The starting design is a nanobody that meets its target, the small ribosomal subunit protein bS6 from the Patescibacteria group, through its long CDR3 loop. Structures and outcomes here are computed, not measured, with each effect on binding inferred from a model of the complex.

Target sequence: MRKYRLILVLKSDIKKEEKQKLLDDVKKWAGKISEEKVEEIGEKKFAYTIKHEKKGDYVMIRFSSERVEGDLEKRILMQNSVLRHLLIRD

Starting nanobody: QVQLVESGGGLVQAGGSLRLSCAVSGRTFSRVHVGWFRQAPGKEREFVAGIKSGGGSTYVADSAKGRFTISRDNAKNSVYLQMDSLKPEDTALYYCAAVQTDTDIDEELWQFANYWGQGTQVTVSS

Predicted structure:
Amino acid sequence: MRKYRLILVLKSDIKKEEKQKLLDDVKKWAGKISEEKVEEIGEKKFAYTIKHEKKGDYVMIRFSSERVEGDLEKRILMQNSVLRHLLIRD
Amino acid sequence: QVQLVESGGGLVQAGGSLRLSCAVSGRTFSRVHVGWFRQAPGKEREFVAGIKSGGGSTYVADSAKGRFTISRDNAKNSVYLQMDSLKPEDTALYYCAAVQTDTDIDEELWQFANYWGQGTQVTVSS
Repeated sequence: MRKYRLILVLKSDIKKEEKQKLLDDVKKWAGKISEEKVEEIGEKKFAYTIKHEKKGDYVMIRFSSERVEGDLEKRILMQNSVLRHLLIRD
Repeated sequence: QVQLVESGGGLVQAGGSLRLSCAVSGRTFSRVHVGWFRQAPGKEREFVAGIKSGGGSTYVADSAKGRFTISRDNAKNSVYLQMDSLKPEDTALYYCAAVQTDTDIDEELWQFANYWGQGTQVTVSS
């Protein structure tokens, strides 16, 4: 069992329903996970522009997994609402 | 787990140079990206420079560009911050930090590092 943190930087204008669906999808794409916890970090301005955005909504998902699905990050990269992500193994 | 130990701080005159070292614990060195942060009294901690694992890309904050160089020595499991042309405003406690990730990382994301050293003091006198 390994602990992970997944940071998502979302478009700040994402609608609440779209955000919830994205978070649910990301948890499913990660595969068999446990002890998941979503932490809302909040809106932050960037030092520079990312995909024509000057700010983003930061969310962190903590979870445990024996093996994260190999295509998780690829699926995240395909989401237009995600400006950046970072998957950290603790 | 990753452990980080900084060294090389000290007192130096403006215009001088120092080399900071960050020793990273054992077998995990090749898998971590390492960054340097600094914090002056009464100020927020700020990113200074970072180097990706595997001898990868380096990043240097605008305030340090042209003056600071980050490098890594895989044989010694160490990361170095070479600081040249030092100014009094460079006075701060310097921390190294590490993050283990396969994700591409940049200046905005180094702050989420989960391993931090205790810091080494750099004081630049005028």

Residues are numbered sequentially along each chain, not by an antibody scheme. The binder's Val99, Thr101, Thr103, Ile105 and Leu109 lie against the target strand that carries Leu86 and Ile88. Further along the loop, Asp106 forms a salt bridge with target Arg84, Glu108 reaches a target loop at Phe46, and Phe112 rests on the target's sheet. Each round makes a few swaps in the template, the best design so far, and is compared with it.

Round 1 combines T103I, D104E and D106E. Thr103 hydrogen-bonds to the target's helical Glu73 and Leu87 backbone and packs against His85 and Leu86. Asp104 grazes target His85, while Asp106 binds Arg84 and Tyr48. Predicted binding is much weaker, and no reliable pose emerges. Isoleucine has no hydroxyl to offer Glu73, which may matter, though either longer acid could also contribute.

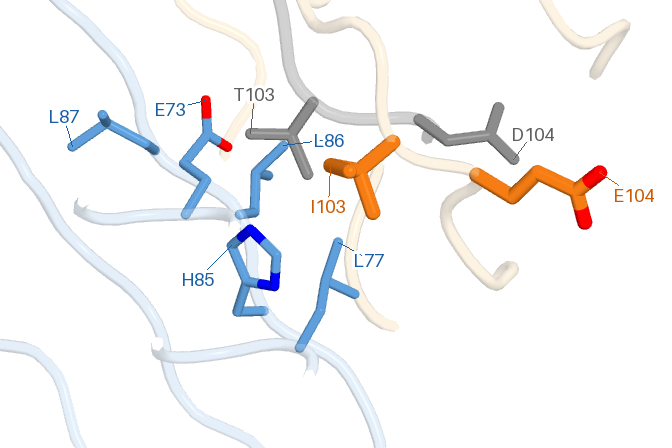
T103I and D104E near target Glu73, His85 and Leu86, with old side chains gray, new ones orange and target residues blue. In every panel, a dashed line is a polar contact in that particular model; some don't hold up in repeat predictions, and the text doesn't count them.

Round 2 tries Q100P, T103A and N114G. Gln100 brushes target residues Leu87 to Arg89, Thr103 holds Glu73, and Asn114 hydrogen-bonds to target Asp90. The set is predicted to be very damaging. The model cannot place this binder with confidence, perhaps because two polar side chains are gone and proline constrains the loop.

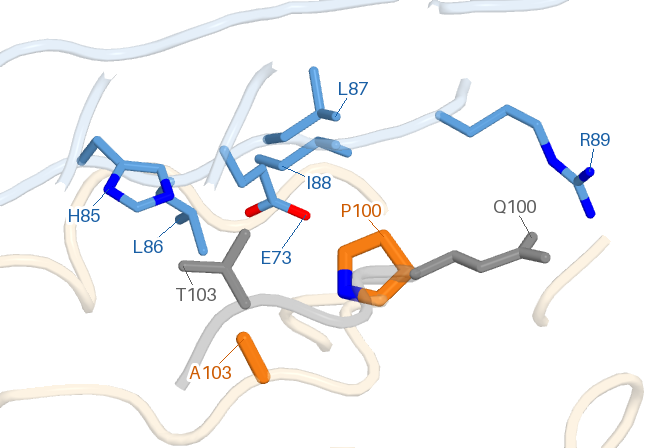
T103A and Q100P beside target Glu73 and His85 to Arg89.

Round 3 pairs Q100R with E108D. Gln100 has only its light contact with the target strand, while Glu108 lies against target Phe46 and hydrogen-bonds to the Ala47 backbone. This is a far better predicted binder, and it becomes the template. Asp108 keeps the contacts glutamate had. Arg100 packs against target Arg89 despite their like charges, and their backbones share a hydrogen bond. The binder's framework Asp62 also gains a hydrogen bond to target Tyr48. Closer pairing with the strand plausibly helps, but neither swap is tested alone.

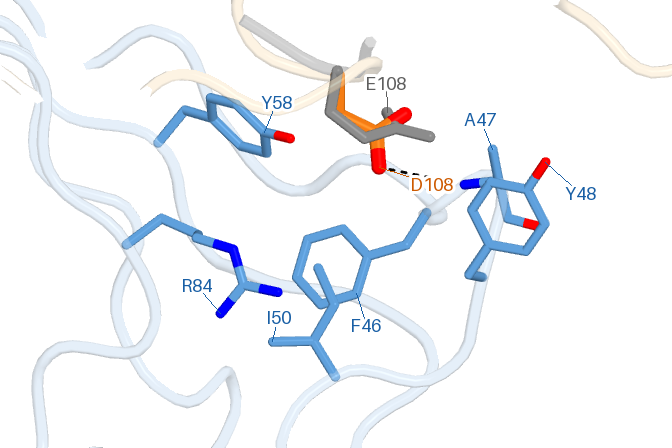
E108D beside target Phe46, Ala47 and Tyr48.

Round 4 brings D104E, L109Y and A113V. Leu109 sits against target Leu86, whereas Asp104 and Ala113 only skim His85 and Arg5, respectively. Together the swaps are expected to reduce affinity sharply, and the pose becomes uncertain. All three add bulk, and tyrosine in particular may not fit where leucine does.

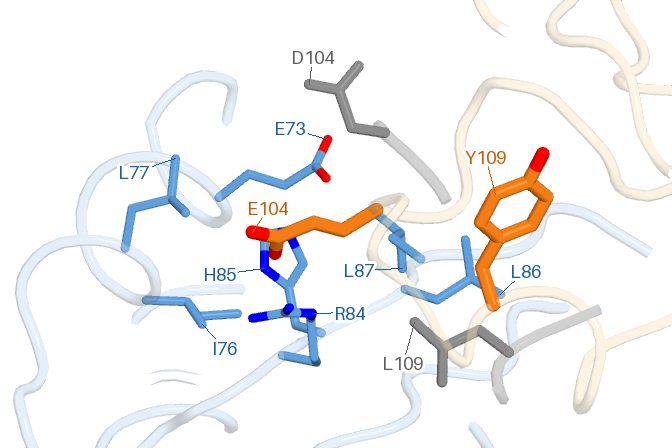
L109Y and D104E, overlaid on the template's pose, near target Arg84, His85 and Leu86.

Round 5 makes T103P, D108T and Y115F. Thr103 bonds to target Glu73 and Leu87, Asp108 meets Phe46 and Ala47, and Tyr115 lies at the fringe near Arg89 and Asp90. The variant is expected to be a much weaker binder, with no dependable placement. Proline lacks both a hydroxyl and a backbone NH, making it a natural suspect, though losing the acid at 108 could also count.

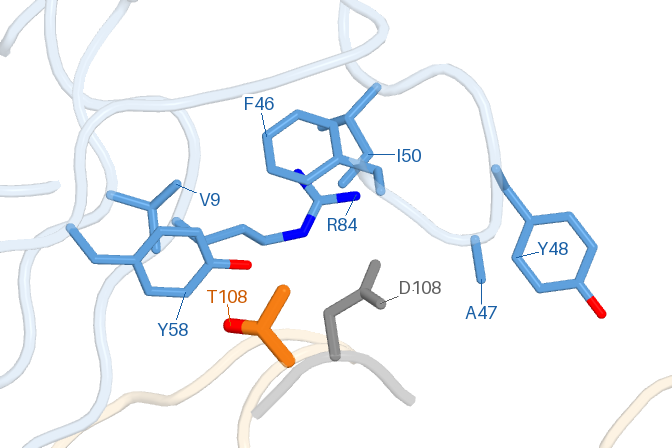
D108T, overlaid on the template's pose, near target Phe46, Ala47 and Tyr48.

Round 6 tests V99I and T103S. Val99 rests on target Ile88, and Thr103 adds packing on His85 and Leu86 to its hydrogen bonds. The pair is predicted to be tolerated, with little net change, and the template stays. Ile99 now reaches Leu86 too. Ser103 keeps the bonds to Glu73 and Leu87 but gives up His85, and binder Asp62 lets go of Tyr48. The hydroxyl may matter more than threonine's methyl group.

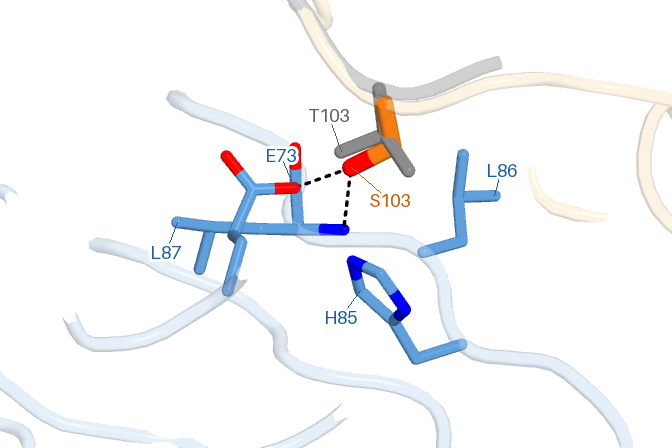
T103S among target Glu73, His85, Leu86 and Leu87.

Round 7 joins V99I to N114D. Val99 touches target Ile88, and in this template so does Asn114, which also hydrogen-bonds to Asp90 and the Arg89 backbone. Predicted binding is far weaker. Ile99 again spans Leu86 and Ile88, and the Asp62 bond to Tyr48 again disappears. Asp114 trades asparagine's contacts for a salt bridge with target Arg5, while sitting near the like-charged Asp90. That trade may be costly in this combination, but the contacts do not settle the cause.

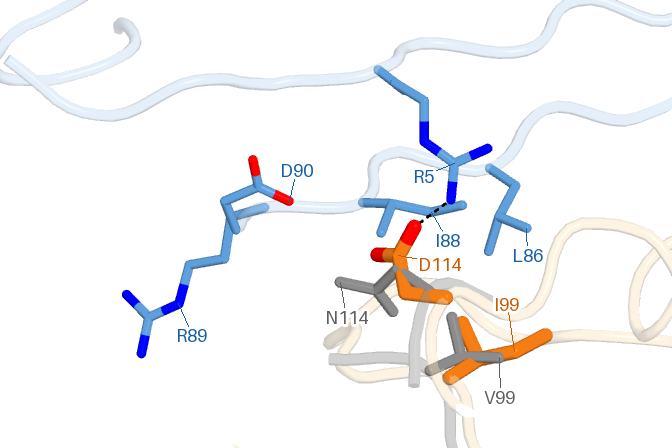
N114D and V99I near target Arg5, Leu86, Ile88 and Asp90.

Round 8 uses T103N and D104E. Thr103 links to target Glu73 and the Leu86 strand, and Asp104 lightly touches His85. The result is a much poorer predicted binder. Asn103 keeps the hydrogen bonds but loses His85, and the Glu104 backbone bonds to target Arg84. Binder Asp106 and Glu107 gain packing on Tyr48 and Ala47, while Ile105 leaves Leu86 and Asp62 leaves Tyr48. The loop seems to shift, so keeping the Glu73 bond is apparently not enough.

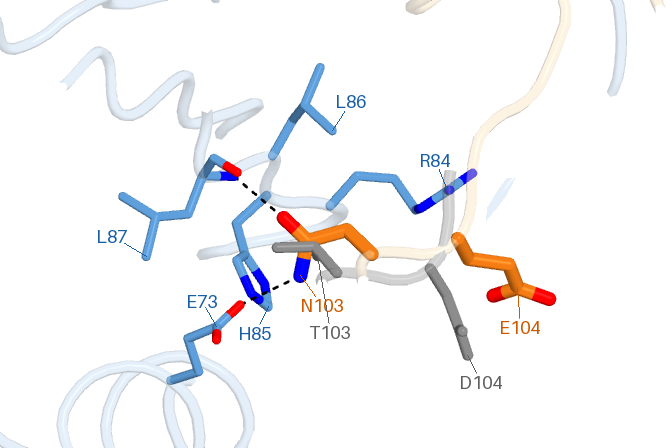
T103N and D104E near target Glu73, Arg84 and His85.

Round 9 applies T103S and I105V, at two residues that both pack against target Leu86. This variant is expected to be a weaker binder. Ser103 keeps its hydrogen bonds, but Val105 has no persistent target contact, and binder Arg100 loses its packing and backbone bond with Arg89. Trimming two neighbors at once may loosen the loop's hold on the strand.

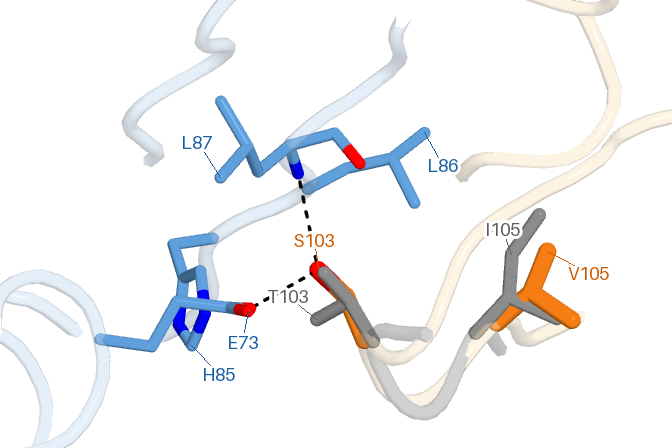
T103S and I105V near target Glu73, His85 and Leu86.

Round 10 introduces D106T and D108S. Asp106 pairs with target Arg84, and Asp108 contacts Phe46 and the Ala47 backbone. These swaps are predicted to be highly damaging, leaving no trustworthy pose. Neither replacement is charged, and threonine cannot form the salt bridge, so this stretch probably needs at least one of these acids.

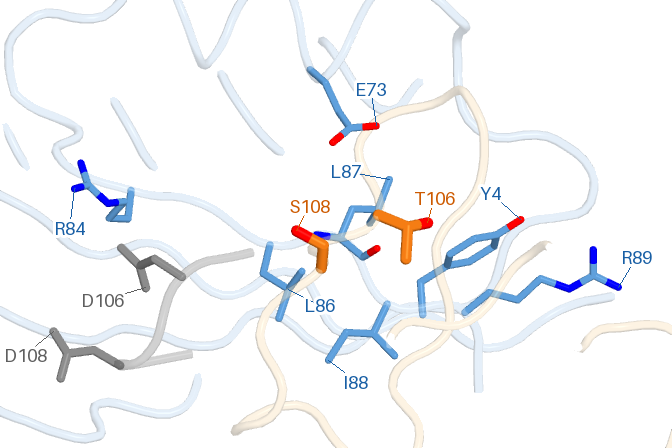
D108S and D106T, overlaid on the template's pose, with target Arg84 and Leu86 to Arg89.

Round 11 combines T103D and F112I. Thr103 bonds to target Glu73. Phe112 covers target Ile7, Ile41 and Tyr58, and its backbone bonds to Arg5. Predicted binding falls steeply, and the model finds no convincing complex. Aspartate would face the negative charge of Glu73, and isoleucine would cover less of the hydrophobic patch than a ring does. Either could be responsible.

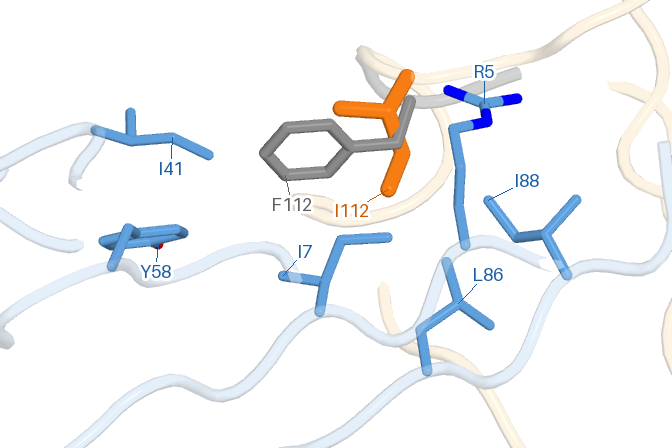
F112I, overlaid on the template's pose, near target Ile7, Ile41 and Tyr58.

Round 12 makes H33S, I105V and N114D. His33, in CDR1, has no lasting target contact, Ile105 touches target Leu86, and Asn114 contacts Ile88, Arg89 and Asp90. The combination is expected to enhance affinity and becomes the template. Ser33 also stays off the target, Val105 this time holds Leu86, and Asp114 again bridges to Arg5 near Asp90. Binder Asp62 loses Tyr48. Since I105V and N114D each appear earlier in poorer predicted binders, their effects probably depend on context. Ser33 might influence how CDR3 sits, but the contacts do not explain the gain.

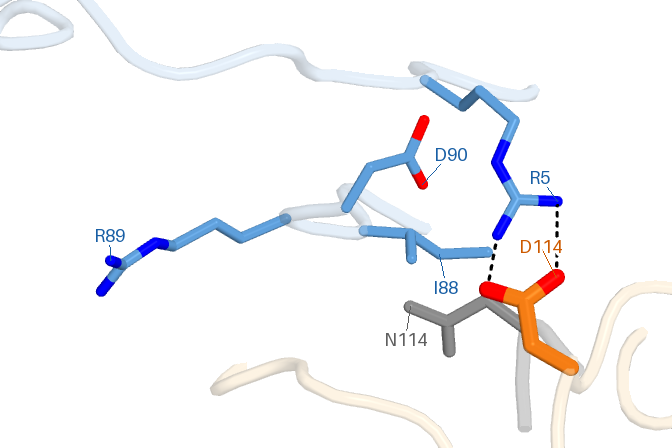
N114D near target Arg5, Ile88, Arg89 and Asp90.

Round 13 tries R31P, D104A and L109K. Arg31 sits near the like-charged target Arg89, Asp104 grazes His85, and Leu109 now nestles against Tyr58, His85 and Leu86. The variant is a far poorer predicted binder, without a settled pose. Lysine would put a charge into a largely nonpolar site, and proline could distort CDR1.

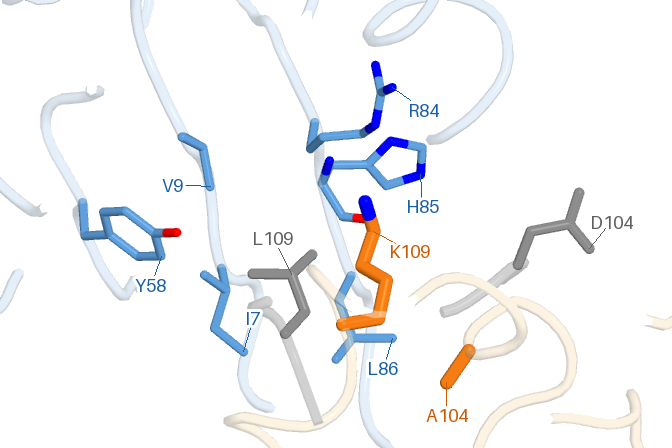
L109K and D104A, overlaid on the template's pose, near target Tyr58, His85 and Leu86.

Round 14 pairs V99F with T103V. Val99 packs against target Ile88, and Thr103 hydrogen-bonds to Glu73 and Leu87. A large drop in affinity is expected, and the binder's position is unresolved. Valine mimics threonine's shape without its hydroxyl, which again points to the Glu73 bond, although phenylalanine may also crowd Ile88.

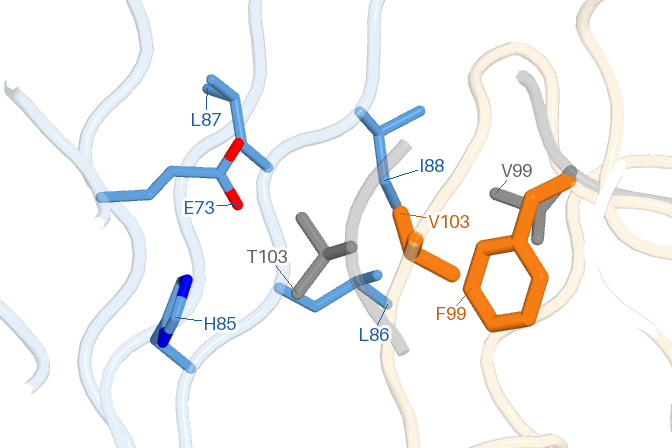
T103V and V99F near target Glu73, Leu86 and Ile88.

Round 15 tests V99I and T101V. Val99 meets target Ile88, while Thr101 lies on Leu86 and hydrogen-bonds to the Leu87 backbone. Predicted binding is much weaker, and no clear pose results. Since Ile99 is tolerated in round 6, suspicion falls on the lost hydroxyl at 101, though the template has changed since then.

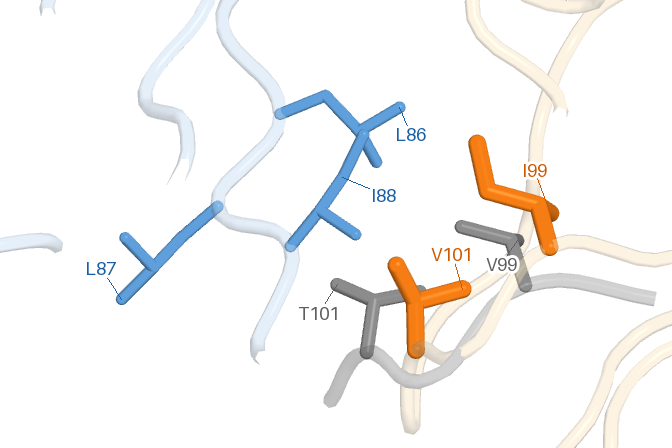
T101V and V99I along target Leu86, Leu87 and Ile88.

Round 16 brings D108E and F112I. Asp108 contacts target Phe46 and Ala47, and Phe112 now covers Met60 as well as Ile7, Ile41 and Tyr58. The pair is predicted to be severely damaging, with no credible placement. Glutamate at 108 makes the same contacts as aspartate in the starting design, so losing the aromatic ring is the likelier cause.

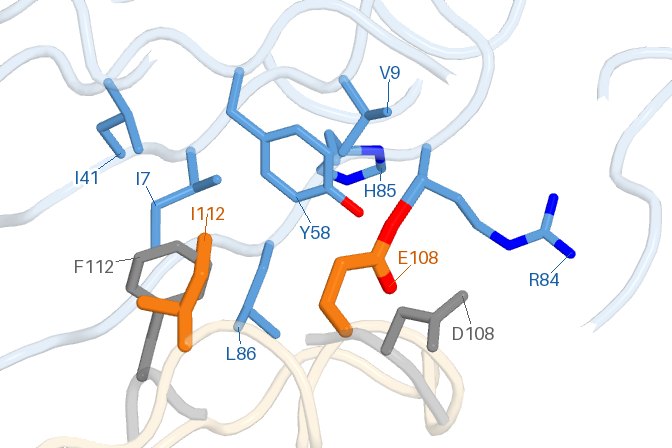
D108E and F112I with target Ile7, Ile41 and Tyr58.

The best design overall comes from round 12 and carries H33S, Q100R, I105V, E108D and N114D. It is a far better predicted binder than the start, with a confidently modelled interface.

Final nanobody: QVQLVESGGGLVQAGGSLRLSCAVSGRTFSRVSVGWFRQAPGKEREFVAGIKSGGGSTYVADSAKGRFTISRDNAKNSVYLQMDSLKPEDTALYYCAAVRTDTDVDEDLWQFADYWGQGTQVTVSS

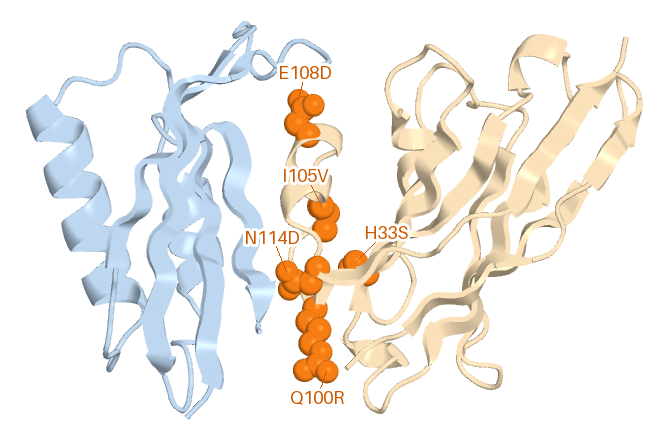
The whole final complex, with the target pale blue, the binder pale orange and side chains that differ from the start as orange spheres.

For this target, the predictions favor a CDR3 that follows the strand from Arg84 to Arg89, though swaps made in groups leave each position's role an inference. Small hydroxyl-bearing residues suit binder positions 101 and 103, near the target's Leu87 backbone and Glu73. Threonine is the safest choice, with serine sometimes tolerated at 103. Modest aliphatic side chains at 99, 105 and 109 cover target Ile88 and Leu86, and phenylalanine at 112 covers Ile7, Ile41, Tyr58 and Met60. Aspartate suits 106, opposite Arg84, and 108, beside Phe46 and Ala47. Arginine at 100 is favored together with Asp108, while aspartate at 114 reaches Arg5 but is favored only alongside Ser33 and Val105.

The predictions argue against combinations that remove the hydroxyl at 101 or 103, put a ring at 99, place tyrosine or lysine at 109, neutralize both 106 and 108, or take away the ring at 112. Even the lightly engaged Asp104 deserves caution, since every variant that changes it is predicted to bind much more weakly.